Scientist: The binder covers a mostly helical surface of a Flavobacterium PadR family transcriptional regulator, where hydrophobic patches lie beside charged side chains.

The target: MKPEEIISWIFLALGISSKNEAVGYERISQIADGINHAIPTHKEIQFSINWLISKNLVSKNDKKYSLSENGKILFSKSEIKSQILLSLWKELEHEIKLLNSDIA

The starting binder: SKEEASKILPIMADIYSKMRRYYKRRLKEASKGDEKEKKEIKKILRILWEYFRLFLNIYLRLN

Modelled complex:
């Protein structure tokens, strides 16, 4: 998978799992596996979370993660367009690609 | 509920994770001799994933 596809996969897993409380790596991994039937590596989760924090889309508190306010806005914007996991994943990937290209 | 679904998600994720780990281990142990057992284990793993993915789609729609 390409970086933006991995980041959006982890962002989707976090967005689903952290709606009521911040969650750790194991919960993120469990939900990501449910999305794609693949267990993300620790490196994939760590890389994605670090990128998302750097974009102010994810907040960290005591080794647990949740969406920041900007992250919630982006997630909700994409949810309005689709409430099917695969389609939502592709919408989030599109948005992340836009953020990544704007940096350059 | 939304609130009830939120309490169920961690439970479903933990159950799925434990069963996936168990059957993945059994698949490793079966890999050198019993193609019929391997096929059955792969089928179980697929069914487990499909049920969990269905739950996630329902959860996403509710929340």
């Amino acid at each position: 998978m390409k970086p933006e596809e991995i980041i959006s996969w982890i962002f989707l897993a976090l967005g689903i799992s952290s709606k009521n409380e911040a969650v750790g790596y194991e919960r993120i991994s469990q939900i990501a596996d449910g999305i794609n039937h693949a267990i993300p590596t620790h490196k994939e989760i760590q890389f994605s979370i670090n990128w998302l924090i750097s974009k102010n889309l994810v907040s960290k508190n005591d080794k647990k993660y949740s969406l920041s306010e900007n992250g919630k806005i982006l997630f909700s914007k994409s949810e309005i367009k689709s409430q099917i996991l695969l389609s939502l994943w592709k919408e989030l990937e599109h948005e992340i690609k836009l953020l990544n290209s704007d940096i350059a | 509920s939304k609130e009830e679904a939120s309490k169920i998600l961690p439970i479903m994720a933990d159950i799925y994770s434990k069963m996936r780990r168990y059957y993945k281990r059994r698949l490793k142990e079966a890999s050198k001799g019993d193609e019929k057992e391997k096929k059955e284990i792969k089928k179980i793993l697929r069914i487990l994933w499909e049920y969990f993915r269905l739950f996630l789609n329902i959860y996403l729609r509710l929340n």

How do they meet?

Colleague: Binder helix 1 lies along target R27, Q30 and D33, while helix 2 covers target G34 and L85. Structures and binding effects alike are computed estimates, untested by experiment. Throughout, mutations are in the binder, and the residues they touch are the target's.

Scientist: Take D14W with W49H. D14 salt-bridges R27 and hydrogen-bonds Q30; W49 rests against G34 and H37.

Colleague: That mutant scores far below the start. Histidine keeps both neighbors, but W14 only grazes Q30. Losing the charge pair probably hurts, though the mutations aren't separated.

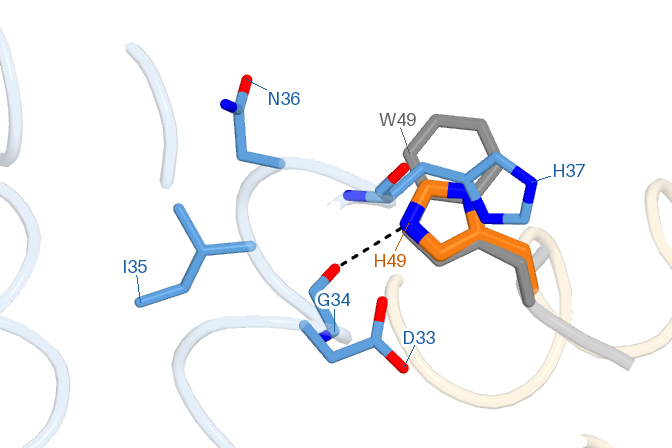
W49H near target G34 and H37, with old side chains gray, new ones orange and target residues blue. Dashes in these pictures mark polar contacts in a single prediction; the text counts only contacts that most of the models share.

Scientist: What about L9F and L56M? L9 touches I16 and I31; L56 touches I31, G34 and L85.

Colleague: They are predicted to weaken binding. F9 adds target S17, M56 trades I31 for I35, and binder L60 loses E79 and Q83. The new shapes may unsettle the packing.

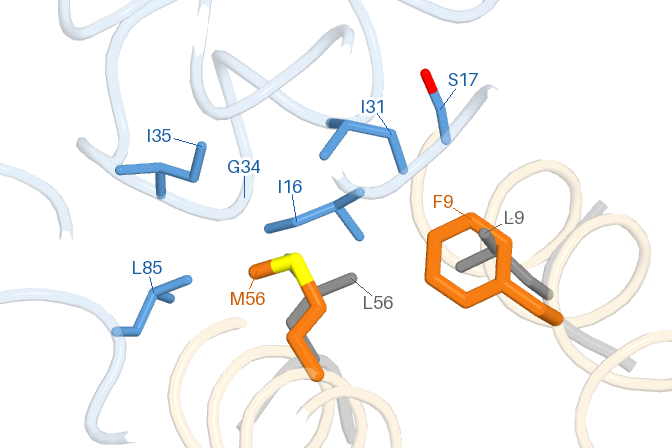
L9F and L56M near target I16, I31 and L85.

Scientist: R20 salt-bridges D33 and touches I39, while R46 brushes H37. How do R20Q and R46H fare?

Colleague: About level with the start. Q20 hardly reaches D33 and H46 stays peripheral, so this salt bridge seems dispensable.

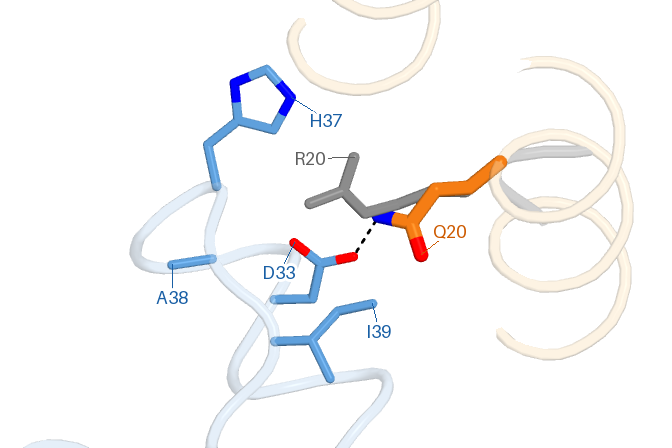
R20Q near target D33 and I39.

Scientist: And R20K with Y16V, where Y16 lies against D33 and hydrogen-bonds it?

Colleague: Inferior by the score. Lysine preserves the salt bridge, but valine has no lasting contact, making the missing tyrosine the likelier cause.

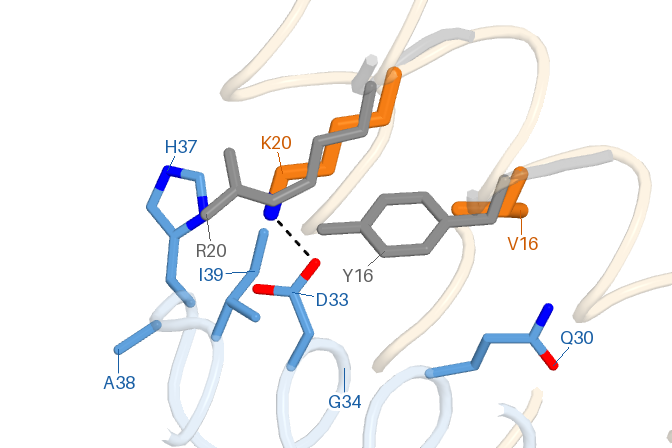
Y16V and R20K near target D33.

Scientist: L60 nestles among F75, E79, Q83, L85 and L88; N63 bonds to target K19. What do L60F and N63D do?

Colleague: The mutant scores below the start. F60 gains S82 and I84 but loses F75, and D63 disengages. The ring may fit poorly, or the lost bond may matter.

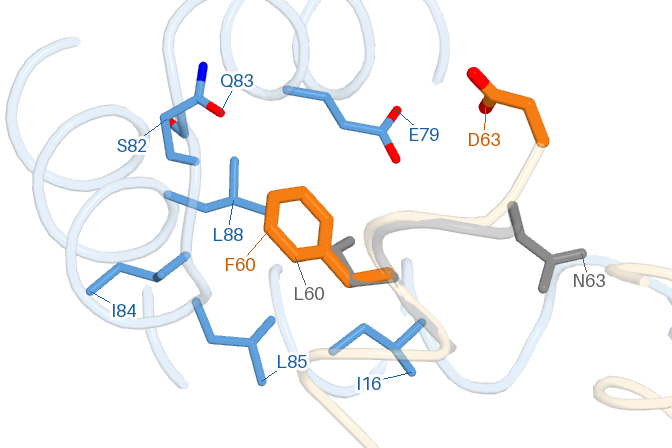
L60F and N63D near target E79, L85 and L88.

Scientist: Consider L56I and Y59F, with L56 against I31, G34 and L85, and Y59 against I16.

Colleague: The score hardly moves. I56 adds I16 and F59 adds target K19; both conservative swaps appear tolerated.

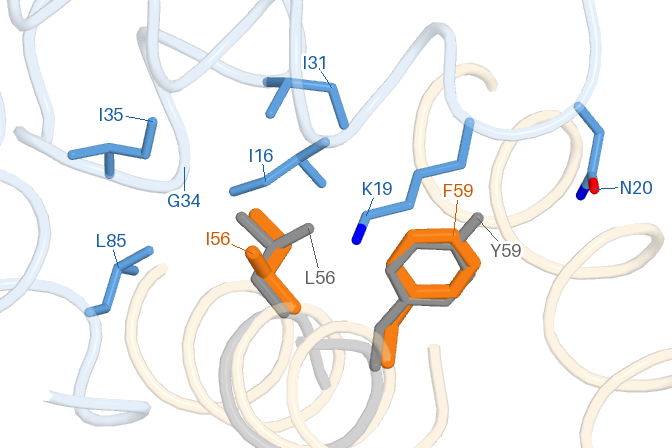
L56I and Y59F near target I16, K19 and I31.

Scientist: M19 has no stable contact, and N57 bonds to the L85 backbone. What of M19K with N57Q?

Colleague: It scores above the start and becomes the current lead, so both mutations carry forward. Q57 bonds to the backbones of Q83 and L85 and touches I84. Its longer reach may help, but binder K19, though making no lasting contact, could also contribute.

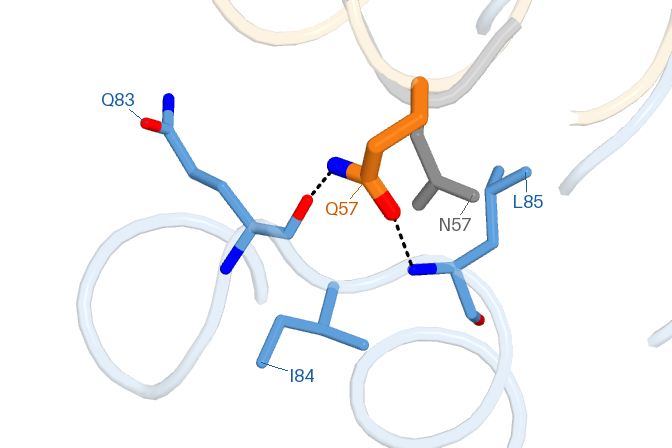
N57Q near target Q83, I84 and L85.

Scientist: From there, S6Q and R46E? S6 touches N20, and R46 skims H37.

Colleague: They tie with the current lead. Q6 stays against N20 and E46 hydrogen-bonds H37, a bond perhaps too exposed to add much.

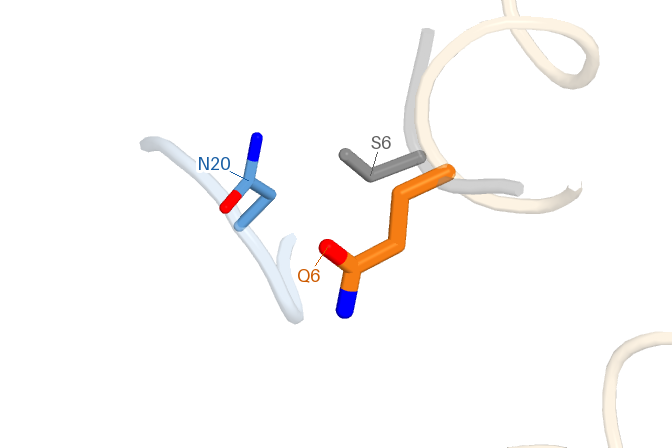
S6Q near target N20.

Scientist: How about D14Q with L45K? D14 holds R27 and Q30, while L45 grazes H37.

Colleague: Predicted binding weakens. K45 remains marginal, and neutral Q14 only brushes E26, R27 and Q30. That again suggests the negative charge matters opposite R27.

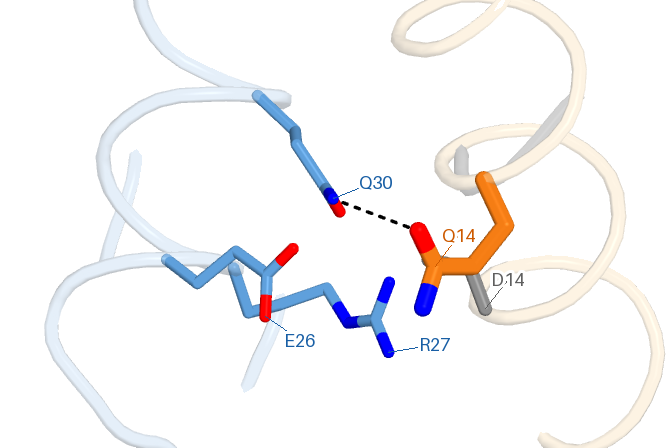
D14Q near target E26, R27 and Q30.

Scientist: Y16 bonds to D33, and L60 now touches F75, Q83, L85 and L88. What happens with Y16R and L60Y?

Colleague: This mutant is inferior by the score, although R16 salt-bridges D33 and Y60 hydrogen-bonds E79. Packing against D33 and F75 disappears, and the polar gains apparently don't compensate.

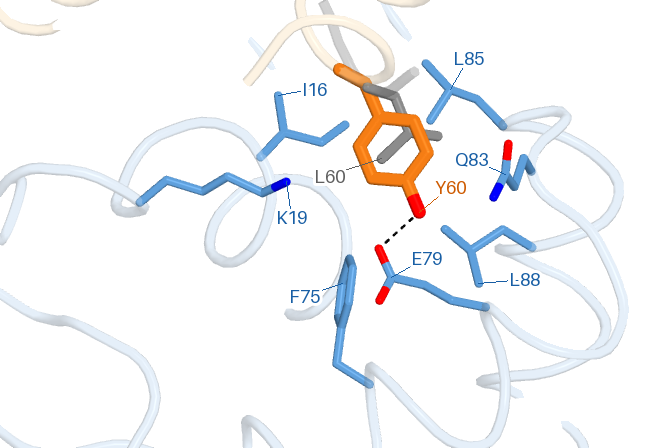
L60Y near target F75, E79 and L85.

Scientist: And Y16A with R20Y, changing both residues that bond to D33?

Colleague: It scores far below the current lead. A16 has no persistent contact and Y20 keeps only I39. Abandoning D33 plausibly explains the drop.

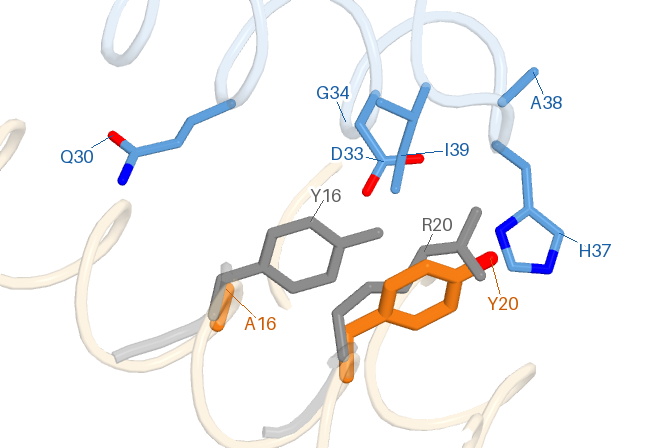
Y16A and R20Y near target D33 and I39.

Scientist: S6 sits against N20, and L56 now against I31 and G34. What about S6M with L56I?

Colleague: Predicted binding is essentially unchanged. M6 keeps N20, while I56 adds I16 and L85. Leucine may already cover this patch adequately.

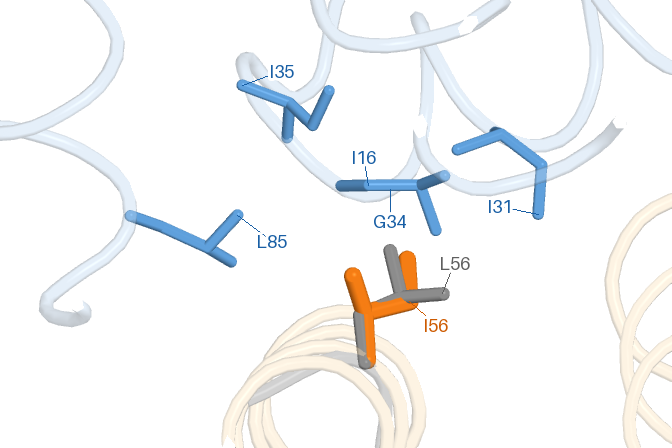
L56I near target I16, I31 and L85.

Scientist: Take R20N and F52W, where R20 meets D33 and I39, and F52 covers G34.

Colleague: Level with the current lead. N20 on the binder largely lets go, while W52 touches I31 and bonds to the Q30 backbone. The changes could offset each other, or both be neutral.

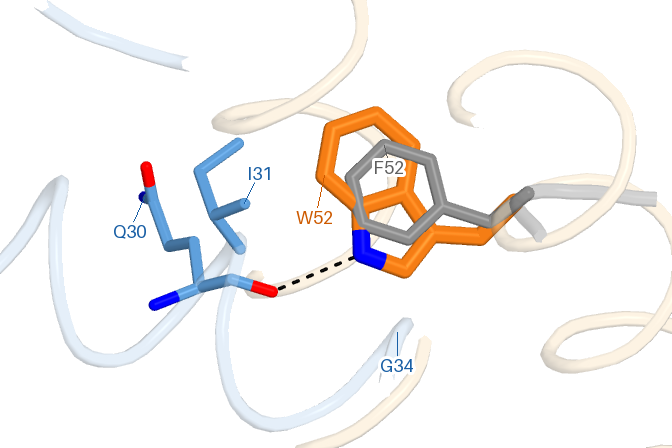
F52W near target Q30, I31 and G34.

Scientist: A13 lies against R27 and Q30, and F52 against G34. How do A13I and F52L compare?

Colleague: They are predicted to weaken binding greatly. I13 touches I31 instead, and L52 meets D33 and G34. Binder D14 loses its salt bridge and Y16 its hydrogen bond, so the bulkier isoleucine may displace helix 1, though F52L could share responsibility.

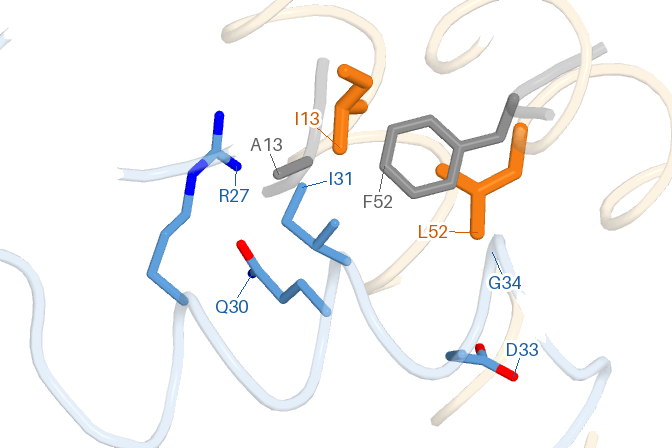
A13I and F52L near target R27, Q30, I31 and G34.

Scientist: What about P10N and Y59F? P10 scarcely reaches R27; Y59 touches I16.

Colleague: Superior by the score, so this becomes the current lead with both mutations kept. N10 lies against R27, hydrogen-bonding through side chain and backbone, and F59 adds target K19. Removing proline may also steady the helix. Y59F made little difference alongside L56I, which points toward P10N without isolating it.

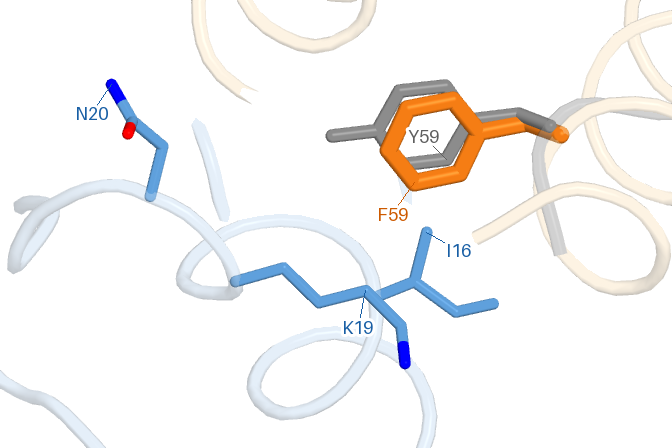
Y59F near target I16 and K19.

Scientist: Then S6M with K24Q? S6 touches N20, and K24 grazes I39.

Colleague: No real change in score. M6 adds target S17 and Q24 loses touch; both positions seem peripheral.

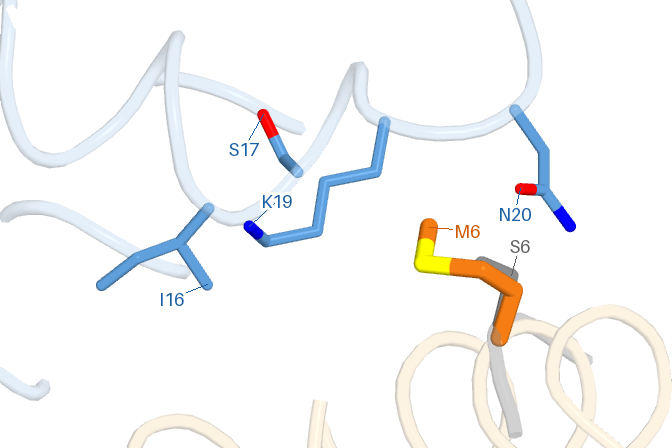
S6M near target S17 and N20.

Scientist: W49 bonds to the G34 backbone and touches H37, while R61 brushes Q83. What do W49F and R61I give?

Colleague: A tie with the current lead. F49 cannot make that bond but spans G34, I35, N36 and H37, which may compensate. I61 stays marginal.

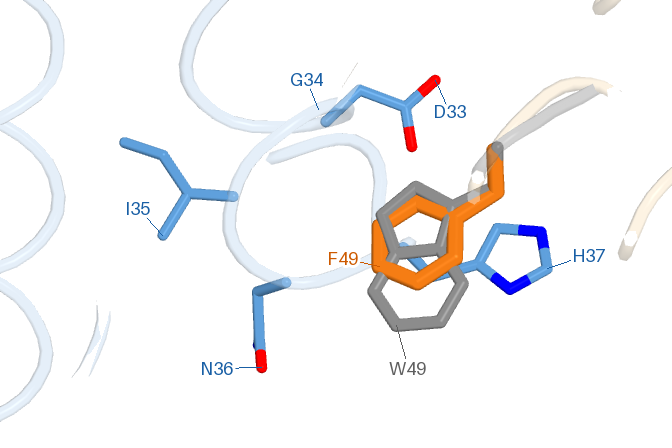
W49F near target G34, I35, N36 and H37.

Scientist: And W49F with R53S, replacing that same tryptophan and an arginine resting against L85?

Colleague: Again, predicted binding holds steady. F49 spreads as before, and S53 bonds to the G34 backbone instead. Neither original side chain looks essential.

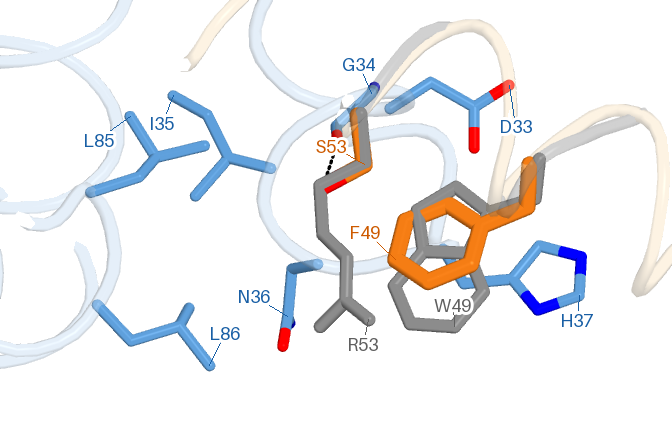
W49F and R53S near target G34, H37 and L85.

Scientist: S31 sits in a binder loop without lasting contact, and L56 touches I31 and G34. How about S31L with L56I?

Colleague: It scores about the same. Binder L31 stays off the interface, and I56 again adds I16 and L85 without evident benefit.

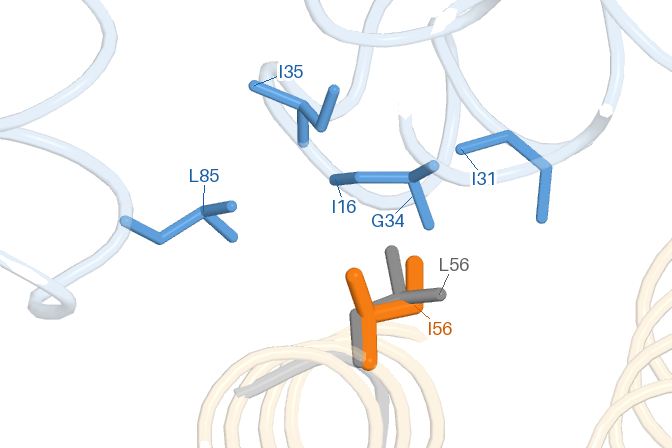
L56I near target I16, I31, G34 and L85.

Scientist: Which design is best overall?

Colleague: The one carrying P10N, M19K, N57Q and Y59F, which scores above the start with a confidently predicted interface.

Its sequence: SKEEASKILNIMADIYSKKRRYYKRRLKEASKGDEKEKKEIKKILRILWEYFRLFLQIFLRLN

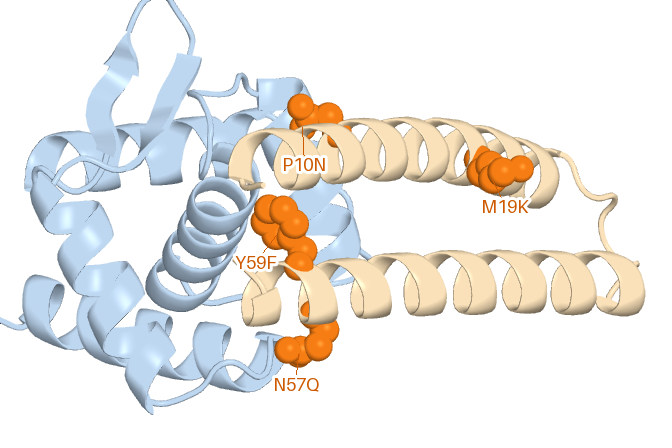
The final complex, with the target pale blue, the binder pale orange and side chains changed from the start as orange spheres.

Scientist: So what does this target want from a binder?

Colleague: On helix 1, the predictions favor an acidic residue at 14 facing target R27, asparagine at 10 beside it, a small residue at 13, and tyrosine at 16 against target D33. On helix 2, they favor aromatics at 49 and 52 around target G34, leucine or isoleucine at 56, glutamine at 57 reaching the target backbone, and leucine at 60 by target F75 and L88. Binder positions 6, 20 and 46 look more forgiving.

They disfavor neutralizing 14, removing the tyrosine at 16, adding bulk at 13, and placing rings at 9 or 60. Because mutations came in pairs, these preferences remain inferences, and extra contacts alone often bring no predicted gain.